User: How does a nanobody grip a patch of mostly β-strand, where greasy side chains lie among charged ones that are costly to pull out of water? My target is a cupin 2 conserved barrel domain-containing protein from an Acidimicrobiaceae bacterium.

Target: MVLEPGERSPMHHHEHDYIVVVVEGDHVTVEPLEAGSKSAPVVPGHSVFLRKGGTEVAVNSGAVRYRDVQIELLDS

Starting nanobody: QVQLQESGGGLVQAGGSLRLSCAASGGSFGLESMGWFRQAPGKEREFVAASYWSYGSTYYADSVRGRFTISRDNAKNTVYLEMNSLKPEDTAVYYCAATFFFDWYYDGPEEYDFWGQGTQVTVSS

Structure prediction before any mutation:
Amino acid sequence: MVLEPGERSPMHHHEHDYIVVVVEGDHVTVEPLEAGSKSAPVVPGHSVFLRKGGTEVAVNSGAVRYRDVQIELLDS
Amino acid sequence: QVQLQESGGGLVQAGGSLRLSCAASGGSFGLESMGWFRQAPGKEREFVAASYWSYGSTYYADSVRGRFTISRDNAKNTVYLEMNSLKPEDTAVYYCAATFFFDWYYDGPEEYDFWGQGTQVTVSS
Repeated sequence: MVLEPGERSPMHHHEHDYIVVVVEGDHVTVEPLEAGSKSAPVVPGHSVFLRKGGTEVAVNSGAVRYRDVQIELLDS
Repeated sequence: QVQLQESGGGLVQAGGSLRLSCAASGGSFGLESMGWFRQAPGKEREFVAASYWSYGSTYYADSVRGRFTISRDNAKNTVYLEMNSLKPEDTAVYYCAATFFFDWYYDGPEEYDFWGQGTQVTVSS
């Protein structure tokens, strides 16, 4: 996923657990469908494991391009 | 299975301090979030503080910000809660909680997979 500063993703739903690897960026905001916004600084090269079931919009709330790689963990 | 064991609870006078500890064992390497919830008599369990391994982020409930400090010793798989300027309103059972997931909803108890047995903190006036 790639977002320029201030750019918003489409609303999207995660059907599977997934790993996010940050390639570039400094700050992201997540706007869940049924909850308040959450924000965090991000560091290039960091990866995190996230639980399925979220429906949200991602916003680049930073000053530099945001880019990540998302790896979905398909059910076996 | 990850197991969490709290210690450090007790009775203290208002204005006093306590330090809670929570040690994780049983395959606990790589825990993303460790934190504290509390439950007072007649109330629902509420978020107190959380420490995320990623980015070194810490989060606090508004009612404790500036008085409580969470810290984490990853070598010991242990999280600490330093509680200063304690008030009678802080009286509760304090529960350690943990998960392997990074979660934007750090204050939701449903997002934590592992729970301790709880330790009583009583603050007298």

Reply: It has to cover the greasy parts while finding partners for any polar groups it buries. All structures and outcomes here are model predictions, with no binding measurements behind them. Numbering is sequential along each chain, not by an antibody scheme.

User: I'm tempted to drop F102→Y with D113→W, both in CDR3. Would I miss a better binder?

Reply: No, predicted binding declines. The pair adds a hydroxyl and swaps an acid for a bulky ring, but neither the start nor this variant docks convincingly, so contacts can't say why.

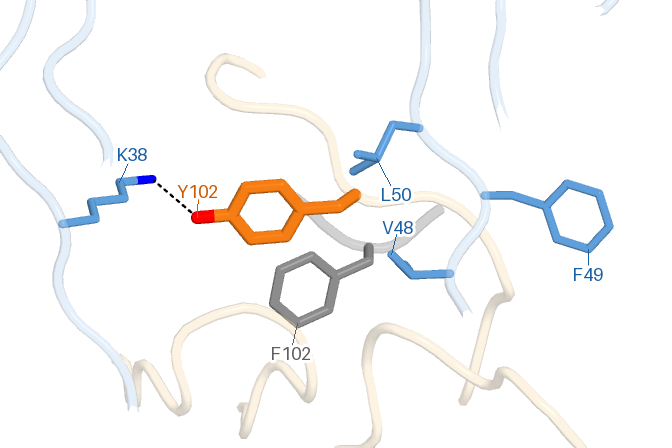
F102→Y near target K38 and V48 to L50, with old side chains gray, new ones orange and target residues blue. Here and below, any dashes link polar atoms that lie close in one sampled model; only those that persist from model to model count as bonds in the text.

User: Tell me whether S54→P with Y55→F, in CDR2, affects binding.

Reply: It seems to: modelled binding weakens. Proline restricts the backbone and phenylalanine lacks tyrosine's hydroxyl, but placement on the target stays uncertain.

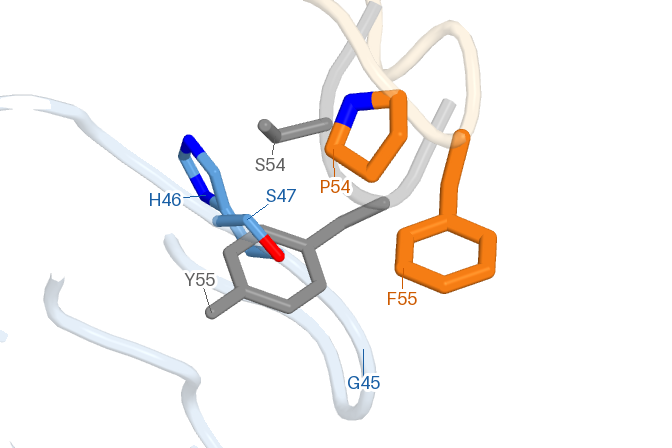
S54→P and Y55→F near target G45, H46 and S47, with the old binder laid onto the new pose.

User: In what direction, if any, would F101→K with F102→G move binding?

Reply: Downward, in the prediction. CDR3 gives up two rings that could bury greasy surface, though there is still no reliable pose to test that idea.

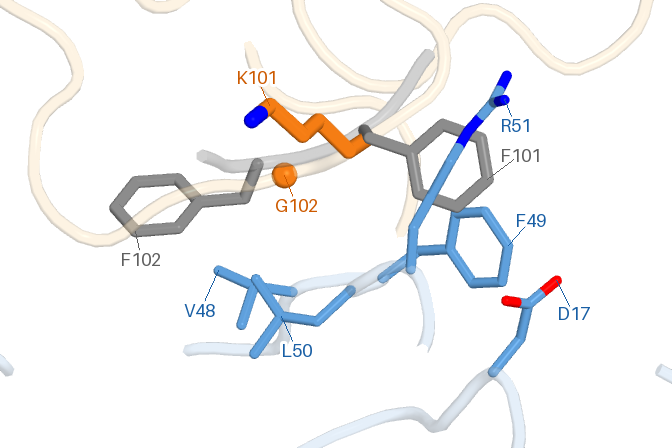
F101→K and F102→G near target D17 and V48 to R51.

User: Do S54→N, Y55→F and D113→A make a stronger binder than the running best, or a weaker one?

Reply: A weaker one, as computed. Docking remains unsettled, so none of the three mutations can be singled out.

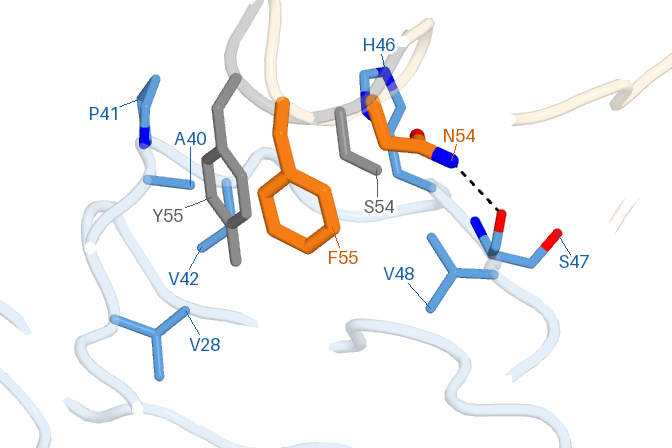
S54→N and Y55→F near target P41, V42 and H46 to V48, with the old binder laid onto the new pose.

User: Would skipping Y55→I, F100→L and D113→P cost me a better binder?

Reply: No, binding is expected to decline. Two rings become branched chains and CDR3 gains a proline, again without a trustworthy pose. The start remains the running best.

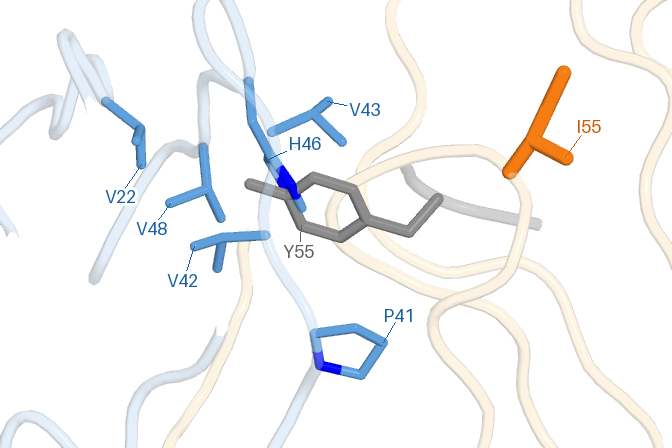
Y55→I near target V22, P41 to V43, H46 and V48.

User: Does Y55→F with F101→Y affect binding?

Reply: Predicted binding improves greatly, and both mutations carry forward. A confident pose emerges. Binder F55 nestles against target V22, P41, V42, V43, H46 and V48, a largely nonpolar patch suited to a plain ring. Binder Y101 lies against target F49, L50 and R51 and hydrogen-bonds to D17. Y55→F also appeared in two losing steps, so its company seems to matter.

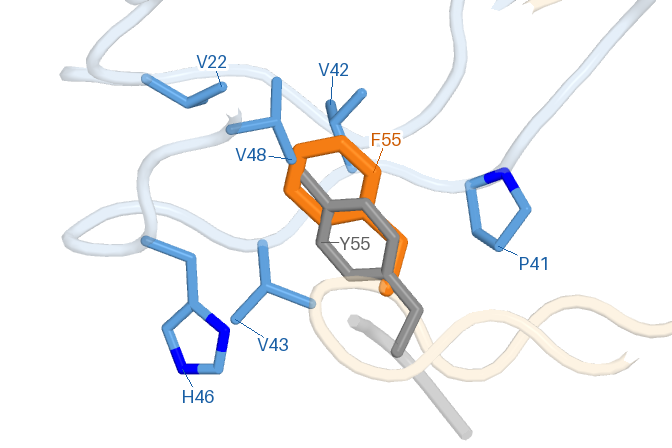
Y55→F beside target V22, P41 to V43, H46 and V48.

User: Which way would Y59→L in CDR2 with Y105→P in CDR3 move binding?

Reply: Sharply downward, the model says. Binder Y59 had hydrogen-bonded to the backbone of target S39, and Y105 had rested on target P32. Leucine's side chain cannot make that bond, proline offers less surface, and the pose becomes uncertain again. Either loss could be responsible.

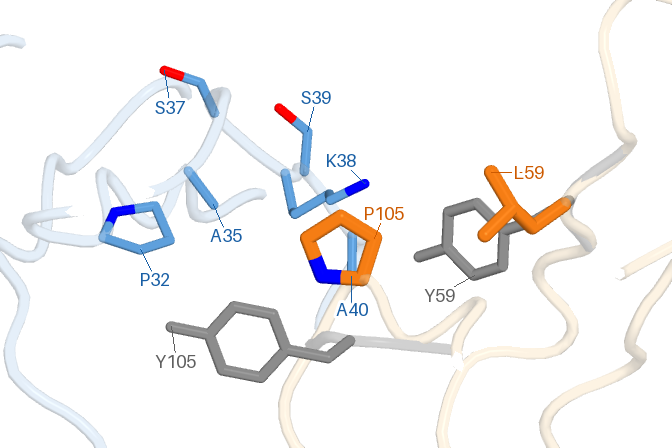
Y59→L and Y105→P near target P32 and K38 to A40, with the variant laid onto the earlier pose.

User: Is the variant with W53→R and S57→V in CDR2, plus E111→R in CDR3, stronger or weaker?

Reply: Stronger in the model, and it becomes the running best. Position 53 has no lasting contact either way. Binder V57 adds target A40 to serine's contact with P41, a sensible nonpolar match. Binder R111 keeps a backbone hydrogen bond to target R51 but replaces a salt bridge with like charges. Binder S54 loses hydrogen bonds to target H46 and S47, while binder Y105 gains one to target E56 and touches G54. The gains apparently outweigh the losses.

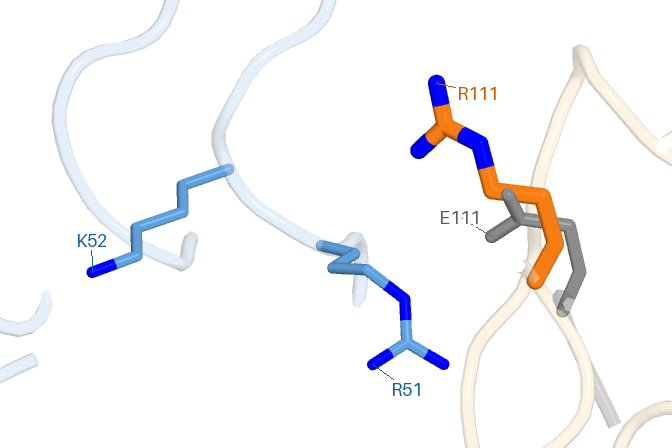
E111→R near target R51 and K52.

User: If I drop G108→N with E110→S, in CDR3, do I miss anything?

Reply: Yes, keep the pair; it is predicted to bind better and carries forward. Neither position touches the target consistently, before or after, so contacts don't explain the gain.

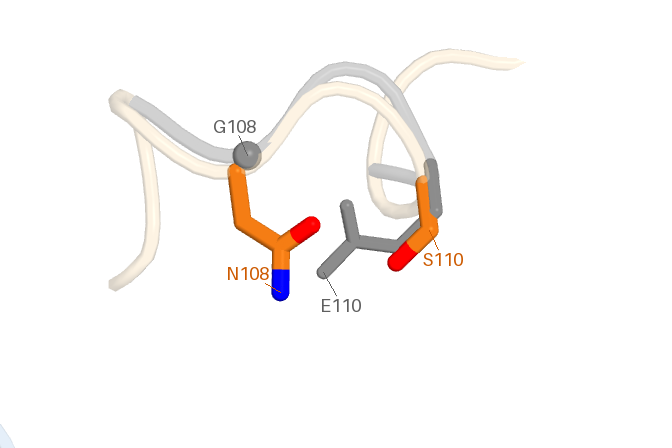
G108→N and E110→S, with no target residue close enough to draw.

User: Tell me whether Y101→P affects binding.

Reply: Computed binding weakens greatly. Proline still meets target F49, L50 and R51 but loses the packing and hydrogen bond with D17. This lone mutation suggests that tyrosine's reach and hydroxyl matter, though proline may also distort the loop.

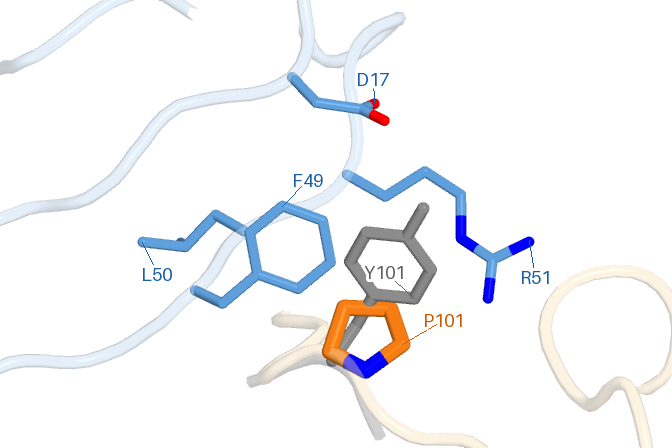
Y101→P beside target D17 and F49 to R51.

User: Where would Y52→M, in CDR2, move binding?

Reply: Upward, by prediction, giving a new running best. Neither side chain holds a contact with the target, and binder F102 loses its touch on target L50, so the interface offers no explanation.

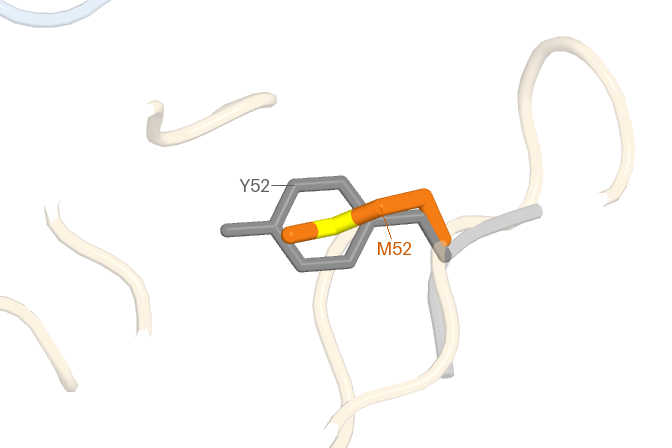
Y52→M, with no target residue close enough to draw.

User: Stronger or weaker with F55→D and Y105→S?

Reply: Much weaker, as modelled. Aspartate only grazes target P41 and H46, probably because a charge suits that greasy patch poorly. Serine loses tyrosine's packing on target P32 and G54 and its hydrogen bonds to E56 and the T55 backbone. Binder Y59 and D103 also lose their links to target S39 and R51.

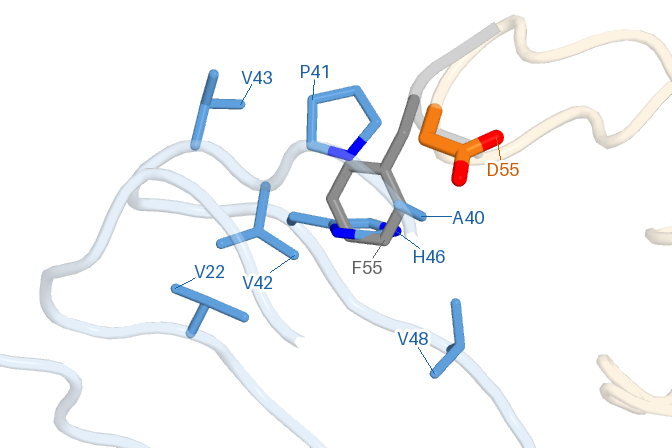
F55→D beside target V22, A40 to V43, H46 and V48.

User: I'm tempted to drop D107→Q with R111→Y, both in CDR3. Would I miss a better binder?

Reply: No, expected binding falls steeply. Binder D107's salt bridge to target K38 dwindles to a faint touch with neutral glutamine. Binder Y111 keeps the backbone bond and packing with target R51 and removes the like charge, yet that doesn't compensate. Contacts with target V28, V43 and E56 also disappear.

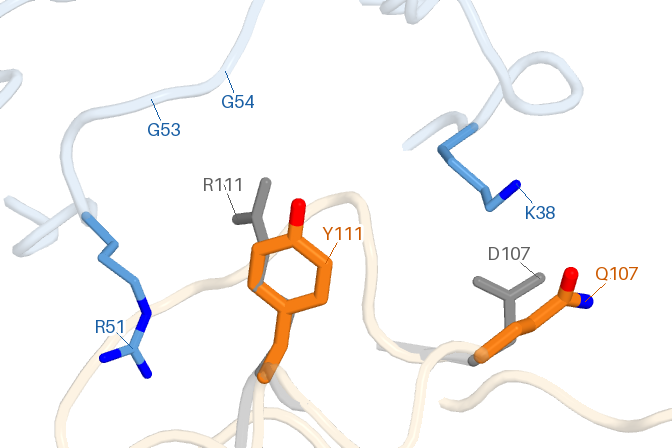
D107→Q and R111→Y near target K38, R51, G53 and G54.

User: Does F100→E with Y101→D affect binding?

Reply: It weakens badly in the prediction. Position 100 loses only a glancing contact with target F49. Binder D101 gains a salt bridge to target R51 but abandons D17 and L50, while binder D103 loses its own bridge to R51. The new acid may merely compete for the same partner.

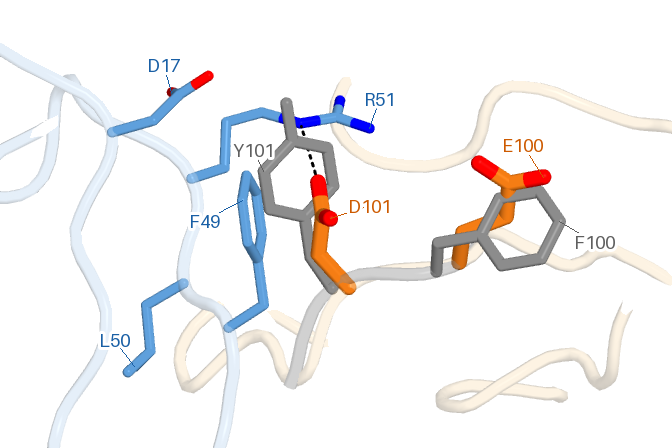
F100→E and Y101→D near target D17 and F49 to R51.

User: In what direction would F102→N with D107→F move binding?

Reply: Far downward, as computed. Binder N102 keeps the backbone-to-backbone hydrogen bond with target F49 and gains a bond to K38, but stops covering V48. Binder F107 trades the K38 salt bridge for contact with target A35. Both steps that remove this acid fare badly, though neither isolates it.

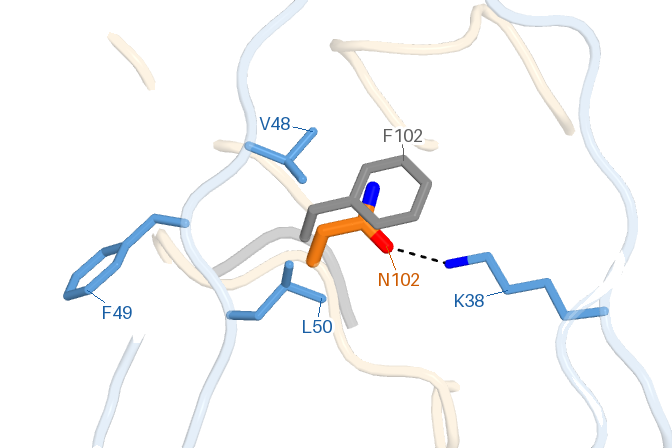
F102→N near target K38 and V48 to L50.

User: Which describes S54→P with F102→L: stronger or weaker?

Reply: Far weaker, by prediction. Binder P54 moves from brushing target S47 and V48 to resting on H46, and L102 keeps its backbone bond while touching target V48 and L50. However, binder F55 loses target V48, and binder W104 loses target V28 and S39. The local gains may come with a shift that unseats neighbouring rings.

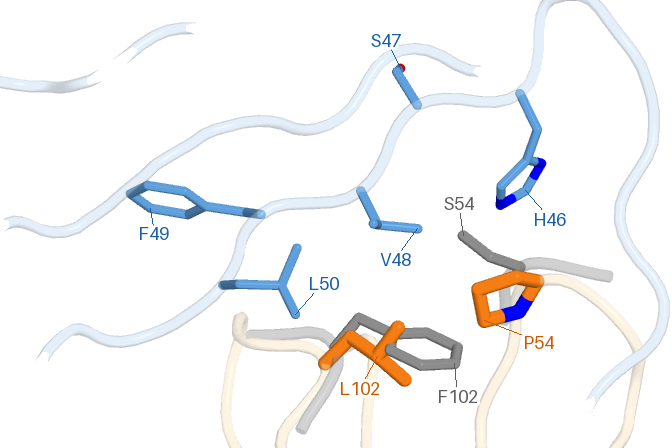
S54→P and F102→L near target H46 to L50.

User: Would dropping F100→N mean missing a better binder?

Reply: No, it is predicted to bind about the same, so the running best stands. Both side chains only skim target F49, suggesting that this ring contributes little.

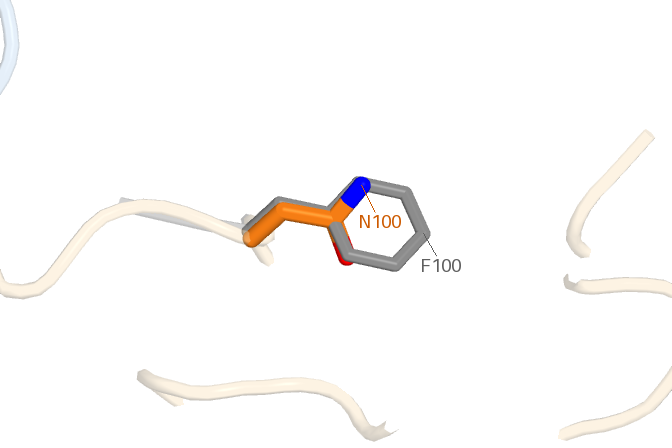
F100→N, with no target residue close enough to draw.

User: Tell me whether Y101→N with R111→S affects binding.

Reply: Modelled binding weakens greatly. Binder N101 touches target F49 and R51 but no longer reaches D17 or L50. Binder S111 retains the backbone bond to target R51 without the packing, and binder Y105 loses its bond to target E56. Every replacement of Y101 so far loses D17 and does poorly.

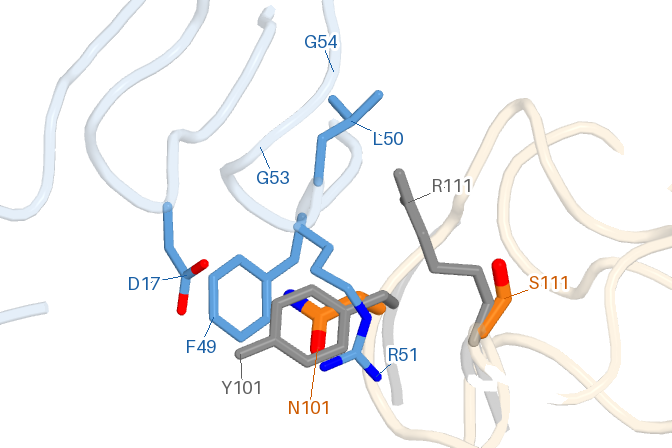
Y101→N and R111→S near target D17, F49 to R51, G53 and G54.

User: Which way would G30→R and E32→D in CDR1, plus F100→R, move binding?

Reply: Upward in the model, and all three carry forward. The CDR1 positions stay clear of lasting contact. Binder R100 now lies against target F49, where its long, flat-tipped side chain could suit the ring, though binder W104 loses target V28. No single mutation can take the credit.

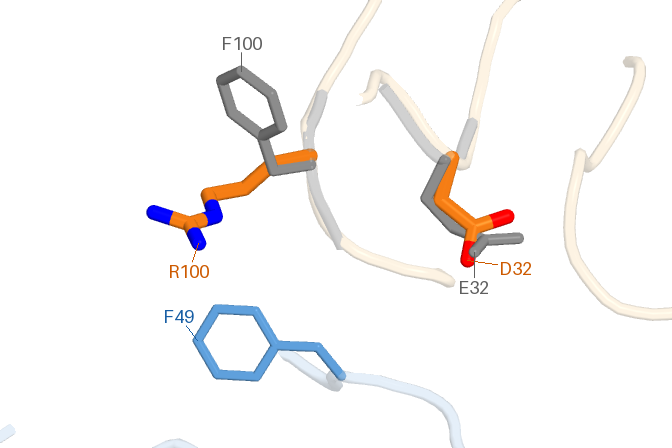
E32→D and F100→R, with target F49.

User: Which design is best overall, and what does this target want?

Reply: That last variant, with a confident interface and far better predicted binding than the start.

Final nanobody: QVQLQESGGGLVQAGGSLRLSCAASGGSFRLDSMGWFRQAPGKEREFVAASMRSFGVTYYADSVRGRFTISRDNAKNTVYLEMNSLKPEDTAVYYCAATRYFDWYYDNPSRYDFWGQGTQVTVSS

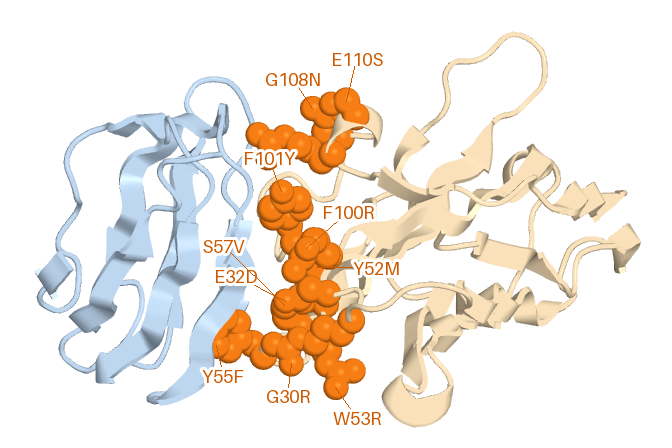
The whole final complex, target pale blue and binder pale orange, with side chains that differ from the start as orange spheres.

The predictions favor rings on the target's nonpolar surface: binder F55 on the patch around V42 and V48, F102 on V48 with its backbone paired to F49, and W104 on V30 and K38 to A40, although W104 itself is never varied. They favor tyrosines where hydrogen-bond partners wait: binder Y101 for target D17, Y105 for the T55 backbone and E56, and Y59 for the S39 backbone. Acids meet the target's bases, with binder D107 at K38 and binder D103 and D113 at R51. Binder position 100 is more tolerant.

They argue against charge at binder position 55, shrinking the tyrosines or F102, neutralizing D107, and proline at 54, 101 or 105. Most of that evidence comes from combined mutations, with Y101→P the only loss isolated to one residue.